The target was a bacterial DUF1508 domain-containing protein.

Target sequence: MFEVFQSATDGKHYFRLKAENCETILTGQGYAQRRSCLRGIRSVKKNAVQAAQFDQMTSNDGRLYFVLRAANTQVIGRSQQYDSVDGIKVGIESVMQNAPQSDVKVVSEA

Starting nanobody sequence: QVQLVETGGGLVQPGGSLRLSCAASGFTFSHYDMGWARQVPGKGLEWVSYIYSSGSTNYQSSVKGRFTISRDNAKSTVYLQMNSLKPEDTAVYYCARLLEVLSGGGYAMVGDYWGQGTQVTVSS

Backbone model:
């Protein structure tokens, strides 16, 4: 399930992709307009079918994560942090399975 | 579902101290970065402090050295110890679960779930 929310601190629109256990498995960048965020979700759905579009990364505190890129190499999504390469492989497969078929819901702030 | 509940606000004199707590439930607490934001009357919401799942911390410059964020993963709780309080610290303080997002060539934090807030008033 993709959810679109507006950040209370910067006013920008973000998406999150949630797995069945409610964990967030991919997030987008901030968009000034909701319509642009929805286009970002469509780009994720298009690119998430190809394992080659995912890159493994290291965060500032040494944890592993991955990003998803569009064909023009632009990063269009990033994952939560993982403790291992095996965890990243599972996470990439989860995005590949969930993103293409997930519905999009616009949510309000809590 | 995800729930964040702040406690520990109140009225204190300038120079005083308060300890805020945020009890979290409905998610795997140890996997998420957490933060405190505040809303000063008549102003927008601003970040005060972050604590990463790793335990690393970050602070707004105006509170650095006076405030300390910490977490207890066993209790699914994040804390904000506020010392040397000033009248300008008067605000509603909110606990948030954070997502790390791309911003330019670096990282930014956004809140995806928020608590109800707790009032802190610093007045003589």

Nothing was measured at the bench; all structures and effects on binding are computed predictions.

## Variant 1: V110S and Y113V

The CDR3 mutations V110S and Y113V were predicted to be deleterious relative to the starting design, the first incumbent. Binder Val110 had rested against target Phe5, Ser7 and Tyr14, and binder Tyr113 against target Arg16. The variant could not be placed reliably, so the loss of packing surface was only a possible cause.

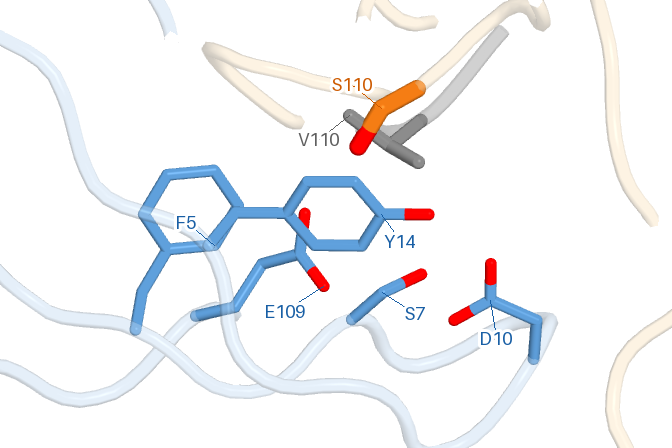
V110S beside target Phe5, Ser7 and Tyr14, with the old side chain gray, the new one orange and target residues blue. These views use one predicted model apiece and draw its polar contacts as dashes; the text goes by what most predictions agree on, which may be fewer bonds.

## Variant 2: R97Q and Y113E

With R97Q and Y113E in CDR3, the nanobody was expected to be a weaker binder. Its Arg97 had only grazed target Thr24, while its Tyr113 lay against target Arg16. Glutamate could in principle pair with that arginine, but no dependable pose emerged to support this.

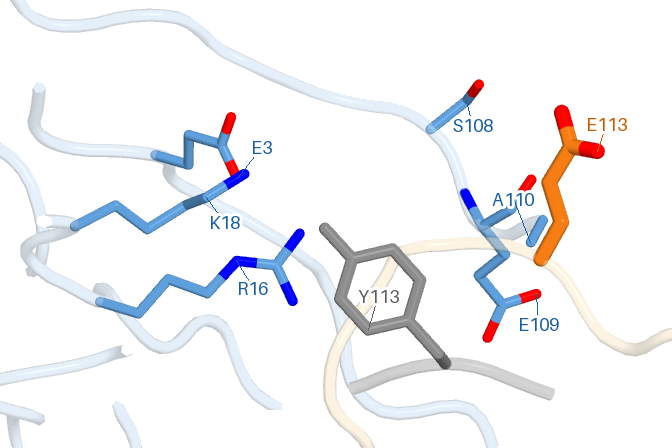
Y113E overlaid on the incumbent's pose, near target Glu3, Arg16 and Lys18.

## Variant 3: V110Y

On its own, V110Y was predicted to be deleterious. The new contacts were uncertain, but the patch formed by target Phe5, Ser7 and Tyr14 may have accommodated a compact valine more easily than a bulky aromatic ring.

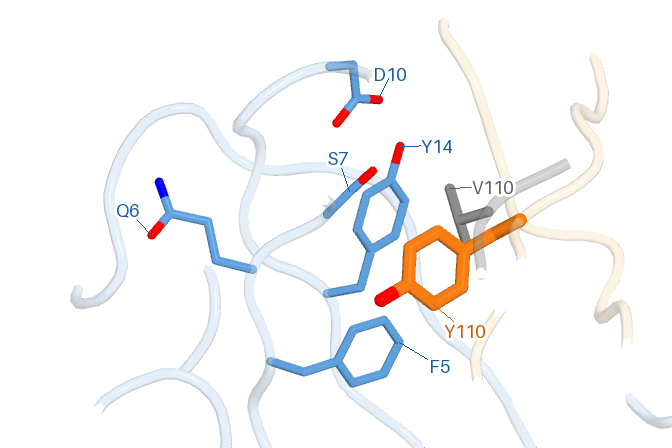
V110Y with target Phe5, Ser7, Asp10 and Tyr14.

## Variant 4: E100D and G111I

Combining E100D and G111I in CDR3 was expected to give a weaker binder. Binder Glu100 had formed a salt bridge with target Arg78, and binder Gly111 had brushed target Phe5. Aspartate kept the charge with less reach, while isoleucine added bulk and restricted the backbone. Without a trustworthy pose, neither could be singled out.

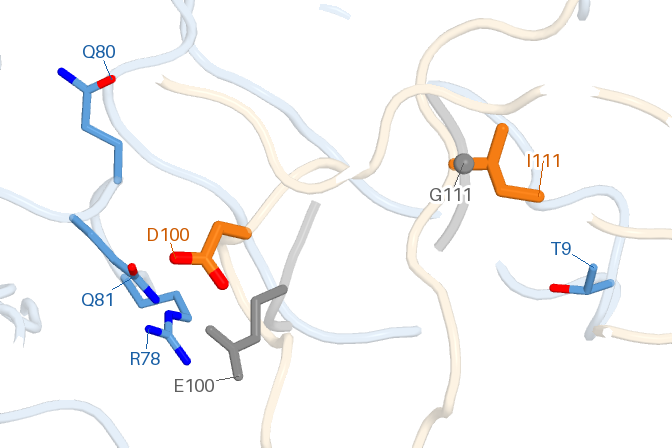
E100D and G111I overlaid on the incumbent's pose, with target Thr9, Arg78, Gln80 and Gln81.

## Variant 5: S53E and E100W

S53E in CDR2, paired with E100W, was predicted to be deleterious. The first put a charge where serine had scarcely reached target Gln81; the second replaced a polar partner of target Arg78 with a large ring. Where the new side chains settled remained unclear.

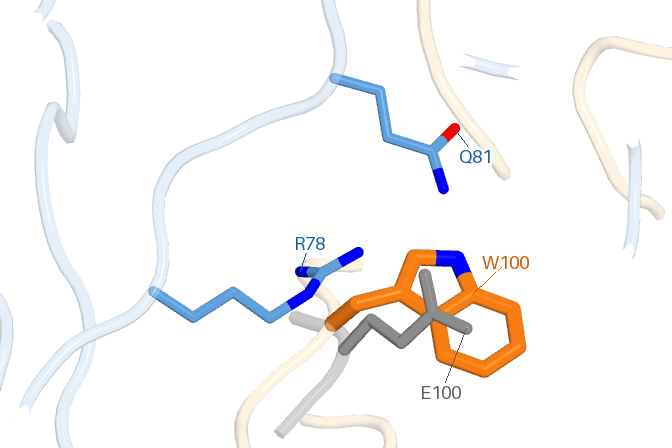
E100W beside target Arg78 and Gln81.

## Variant 6: Y32K and V101W

A weaker binder was expected from Y32K in CDR1 plus V101W in CDR3. Binder Tyr32 had packed against target Glu23 and hydrogen-bonded to both that residue and the target's Thr24 backbone. Binder Val101 had leaned on target Tyr14. Lost ring contacts or crowding by tryptophan could have contributed, though the modelled complex was too uncertain to tell.

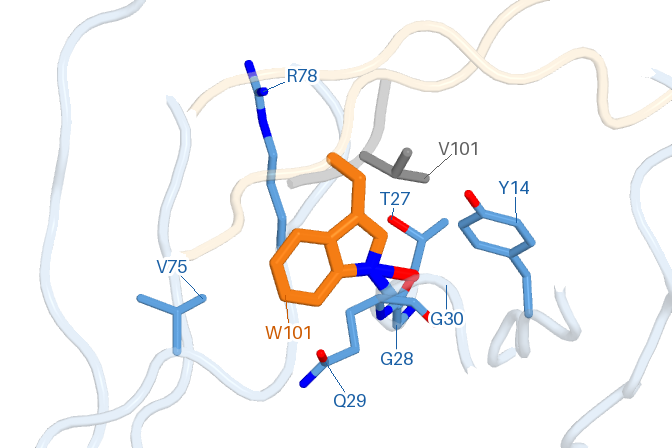
V101W among target Tyr14, Thr27, Gly28 and Arg78.

## Variant 7: R97Y

The single mutation R97Y was predicted to be deleterious. Binder Arg97 had made only marginal contact with target Thr24, and the variant had no reliable placement, so the contacts did not explain the result.

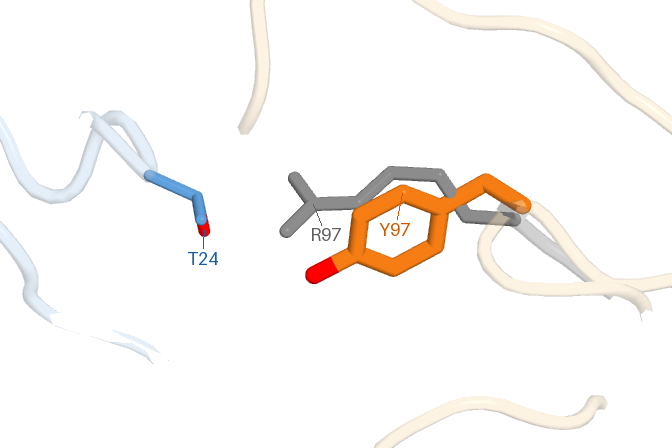
R97Y overlaid on the incumbent's pose, next to target Thr24.

## Variant 8: Y107V and A108K

Together, Y107V and A108K in CDR3 were predicted to be beneficial, and this variant became the incumbent. Valine kept the tyrosine's packing against target Arg78 but gave up its hydrogen bond and packing with target Tyr65. Binder Ala108 had lacked a steady partner, whereas lysine formed a salt bridge with target Asp10. The new charge pair plausibly helped, although neither mutation was tried alone.

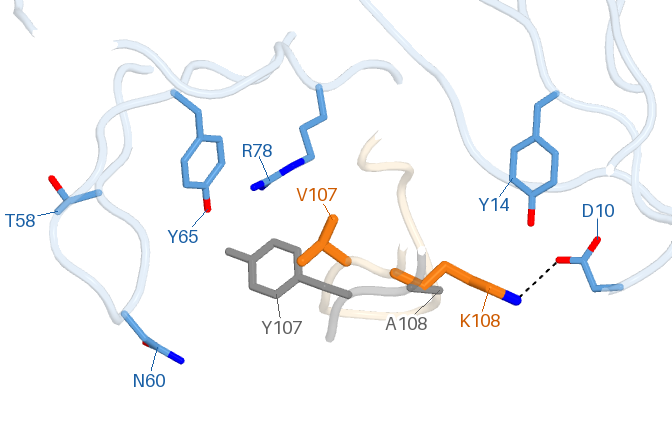
Y107V and A108K with target Asp10, Tyr65 and Arg78.

## Variant 9: Y32R and E100Y

Adding Y32R and E100Y to the new incumbent was predicted to be strongly deleterious. In that incumbent, binder Glu100 made salt bridges with target Arg63 and Arg78, a hydrogen bond to target Gln81, and backbone hydrogen bonds to target Thr27 and Gln80. An aromatic ring may have fitted this polar network poorly, and arginine may not have replaced binder Tyr32 against target Glu23. No credible pose distinguished these possibilities.

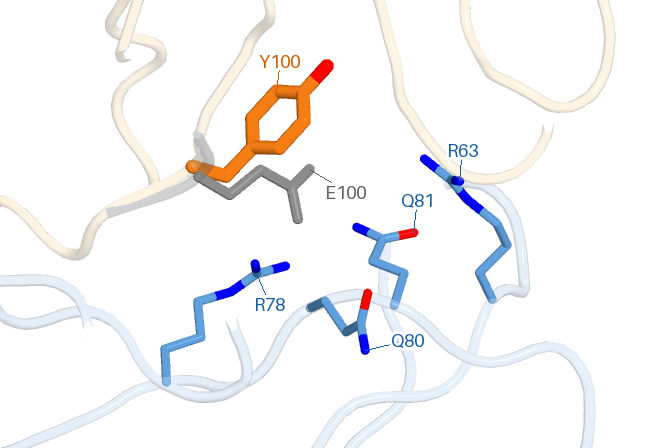
E100Y among target Arg63, Arg78, Gln80 and Gln81.

## Variant 10: Y32K and V101L

The variant carrying Y32K and V101L was expected to be a much weaker binder. Binder Val101 had been nestled against target Tyr14 and Thr27, and leucine preserved its hydrophobicity while altering its shape. New contacts could not be assigned. Y32K was shared with variant 6, suggesting, without proving, that positive charge near target Glu23 was a poor substitute for tyrosine.

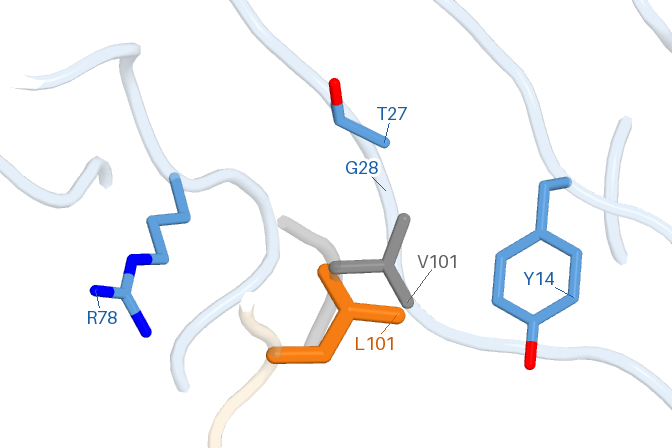
V101L beside target Tyr14, Thr27, Gly28 and Arg78.

## Variant 11: L102P

L102P in CDR3 was predicted to be beneficial and was carried forward. Leucine had contacted target Gly28, Gln29, Val75, Ile76, Gly77 and Arg78, with a main-chain hydrogen bond to Gly28. Proline lost that bond but still sat against target Gly28, Gln29, Val75 and Arg78. Elsewhere, binder Tyr113 gained contact with target Ala110, and binder Val110 lost contact with target Ser7. These changes did not obviously explain the gain; proline may have stiffened the loop in a suitable shape.

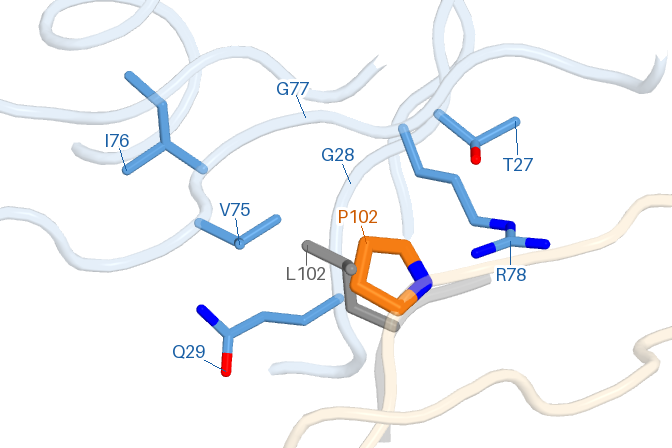
L102P with target Gly28, Gln29, Val75 and Arg78.

## Variant 12: Y52D

In CDR2, Y52D was predicted to be highly deleterious. The tyrosine's glancing contact with target Arg63 did not account for so large an effect, and the variant's pose was unresolved. The ring may have supported neighbouring binder loops in a way that a small acid could not.

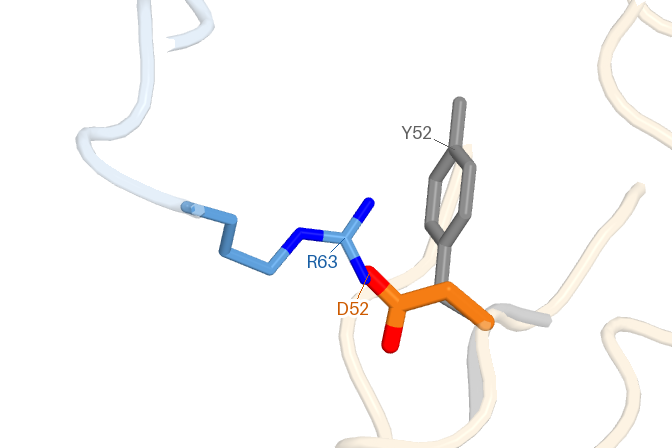
Y52D overlaid on the incumbent's pose, near target Arg63.

## Variant 13: Y32F and E100M

Y32F with E100M was expected to yield a far weaker binder. Phenylalanine lacked the hydroxyl of binder Tyr32, a residue that had hydrogen-bonded to target Glu23 and Thr24. Methionine offered no comparable polar tip for target Arg63, Arg78 or Gln81. Lost hydrogen bonding at either site was a reasonable inference, but the variant could not be positioned with confidence.

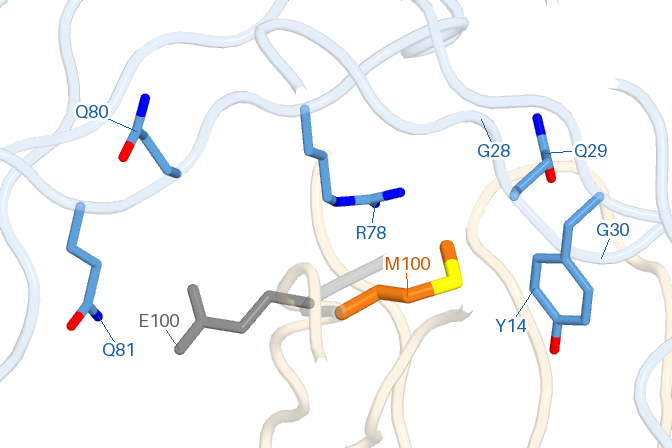
E100M near target Arg78, Gln80 and Gln81.

## Variant 14: P102F

P102F was predicted to be strongly deleterious. Phenylalanine kept proline's partners and added target Ile76 and Gly77, while binder Val101 lost its contact with target Thr27. As with leucine, broader contact did not mean better predicted binding. The larger ring may have displaced its neighbour, or the loop may have missed proline's rigidity.

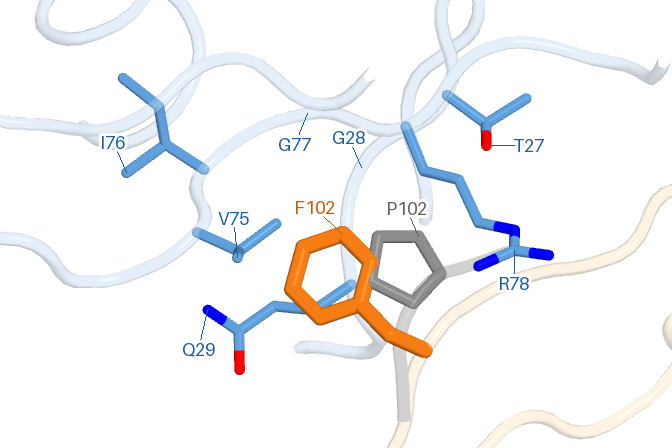
P102F among target Thr27, Gly28, Val75, Ile76 and Gly77.

## Variant 15: H31D and V101N

A much weaker binder was expected when H31D in CDR1 accompanied V101N. Binder His31 had lightly touched target Glu23, so aspartate risked charge repulsion. Asparagine introduced a polar amide where valine had packed against target Tyr14 and Thr27. Both explanations remained tentative without a settled pose.

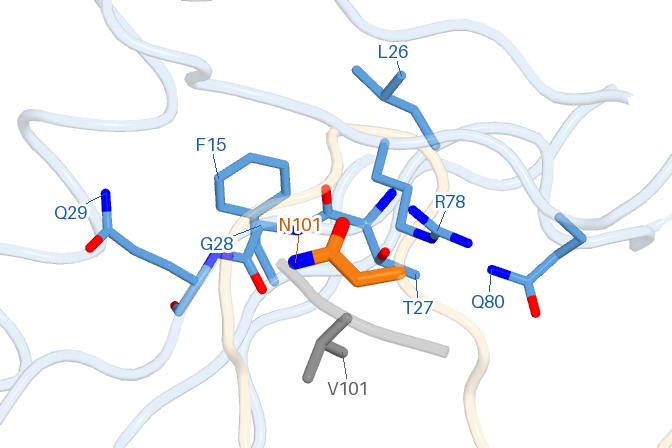
V101N overlaid on the incumbent's pose, with target Thr27, Gly28 and Arg78.

## Variant 16: E100Q and V107Y

E100Q and the reversion V107Y were predicted to be beneficial, and both were kept. Glutamine gave up the salt bridges to target Arg63 and Arg78 but hydrogen-bonded to the latter. It retained the backbone bonds to target Thr27 and Gln80 and the hydrogen bond to target Gln81, against which it also packed. Binder Tyr107, like valine, lay against target Arg78, without regaining target Tyr65. Negative charge at binder position 100 thus appeared dispensable, though the gain could not be assigned to either mutation.

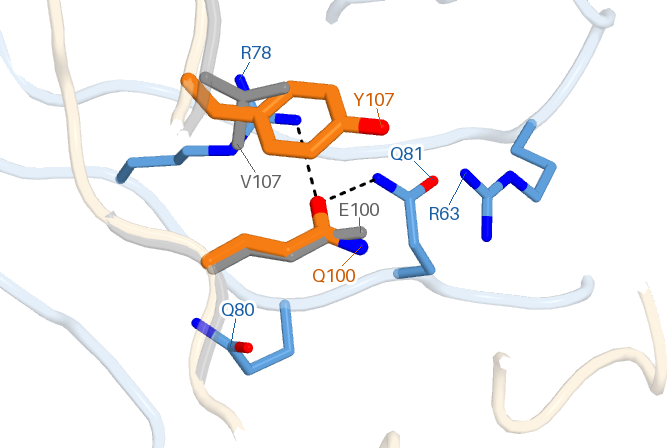
E100Q and V107Y with target Arg63, Arg78, Gln80 and Gln81.

## Final design

Variant 16 was the best overall and was expected to be a far stronger binder than the starting nanobody, from which it differed by E100Q, L102P and A108K.

Final sequence: QVQLVETGGGLVQPGGSLRLSCAASGFTFSHYDMGWARQVPGKGLEWVSYIYSSGSTNYQSSVKGRFTISRDNAKSTVYLQMNSLKPEDTAVYYCARLLQVPSGGGYKMVGDYWGQGTQVTVSS

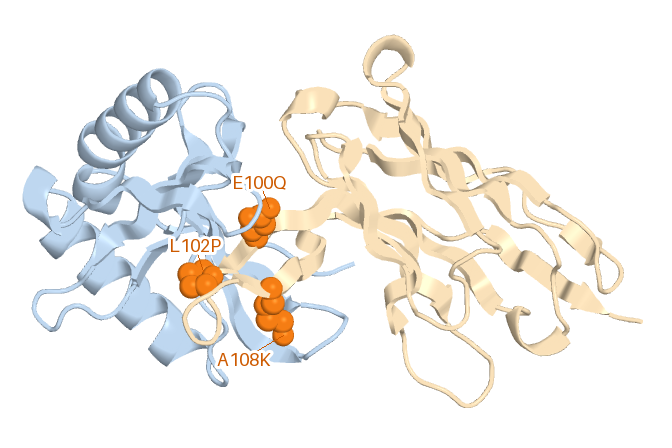
The whole final complex, with the target pale blue, the binder pale orange and side chains that differ from the start as orange spheres.

## What the target favored

The predictions favored an interface carried mainly by CDR3. Modestly sized hydrophobic residues, binder Leu99, Val101 and Val110, covered target Phe5, Tyr14 and Thr27. At binder position 102, proline was preferred to leucine or phenylalanine, the only gain isolated by a single mutation.

Around this core, the favored design had glutamine at binder position 100 to hydrogen-bond with target Arg78 and Gln81, and lysine at 108 to pair with target Asp10. Binder Thr28, His31 and Tyr32 hydrogen-bonded to target Glu23, while binder Asp112 and Tyr113 engaged target Arg16. Framework Leu45, Trp47 and Trp114 gathered around target Thr9.

The predictions argued directly against R97Y and V110Y, and strongly against Y52D and P102F. They also disfavored replacing binder Tyr32, Val101 or Tyr113, or putting aspartate, methionine or an aromatic residue at binder position 100, although that evidence came only from paired mutations.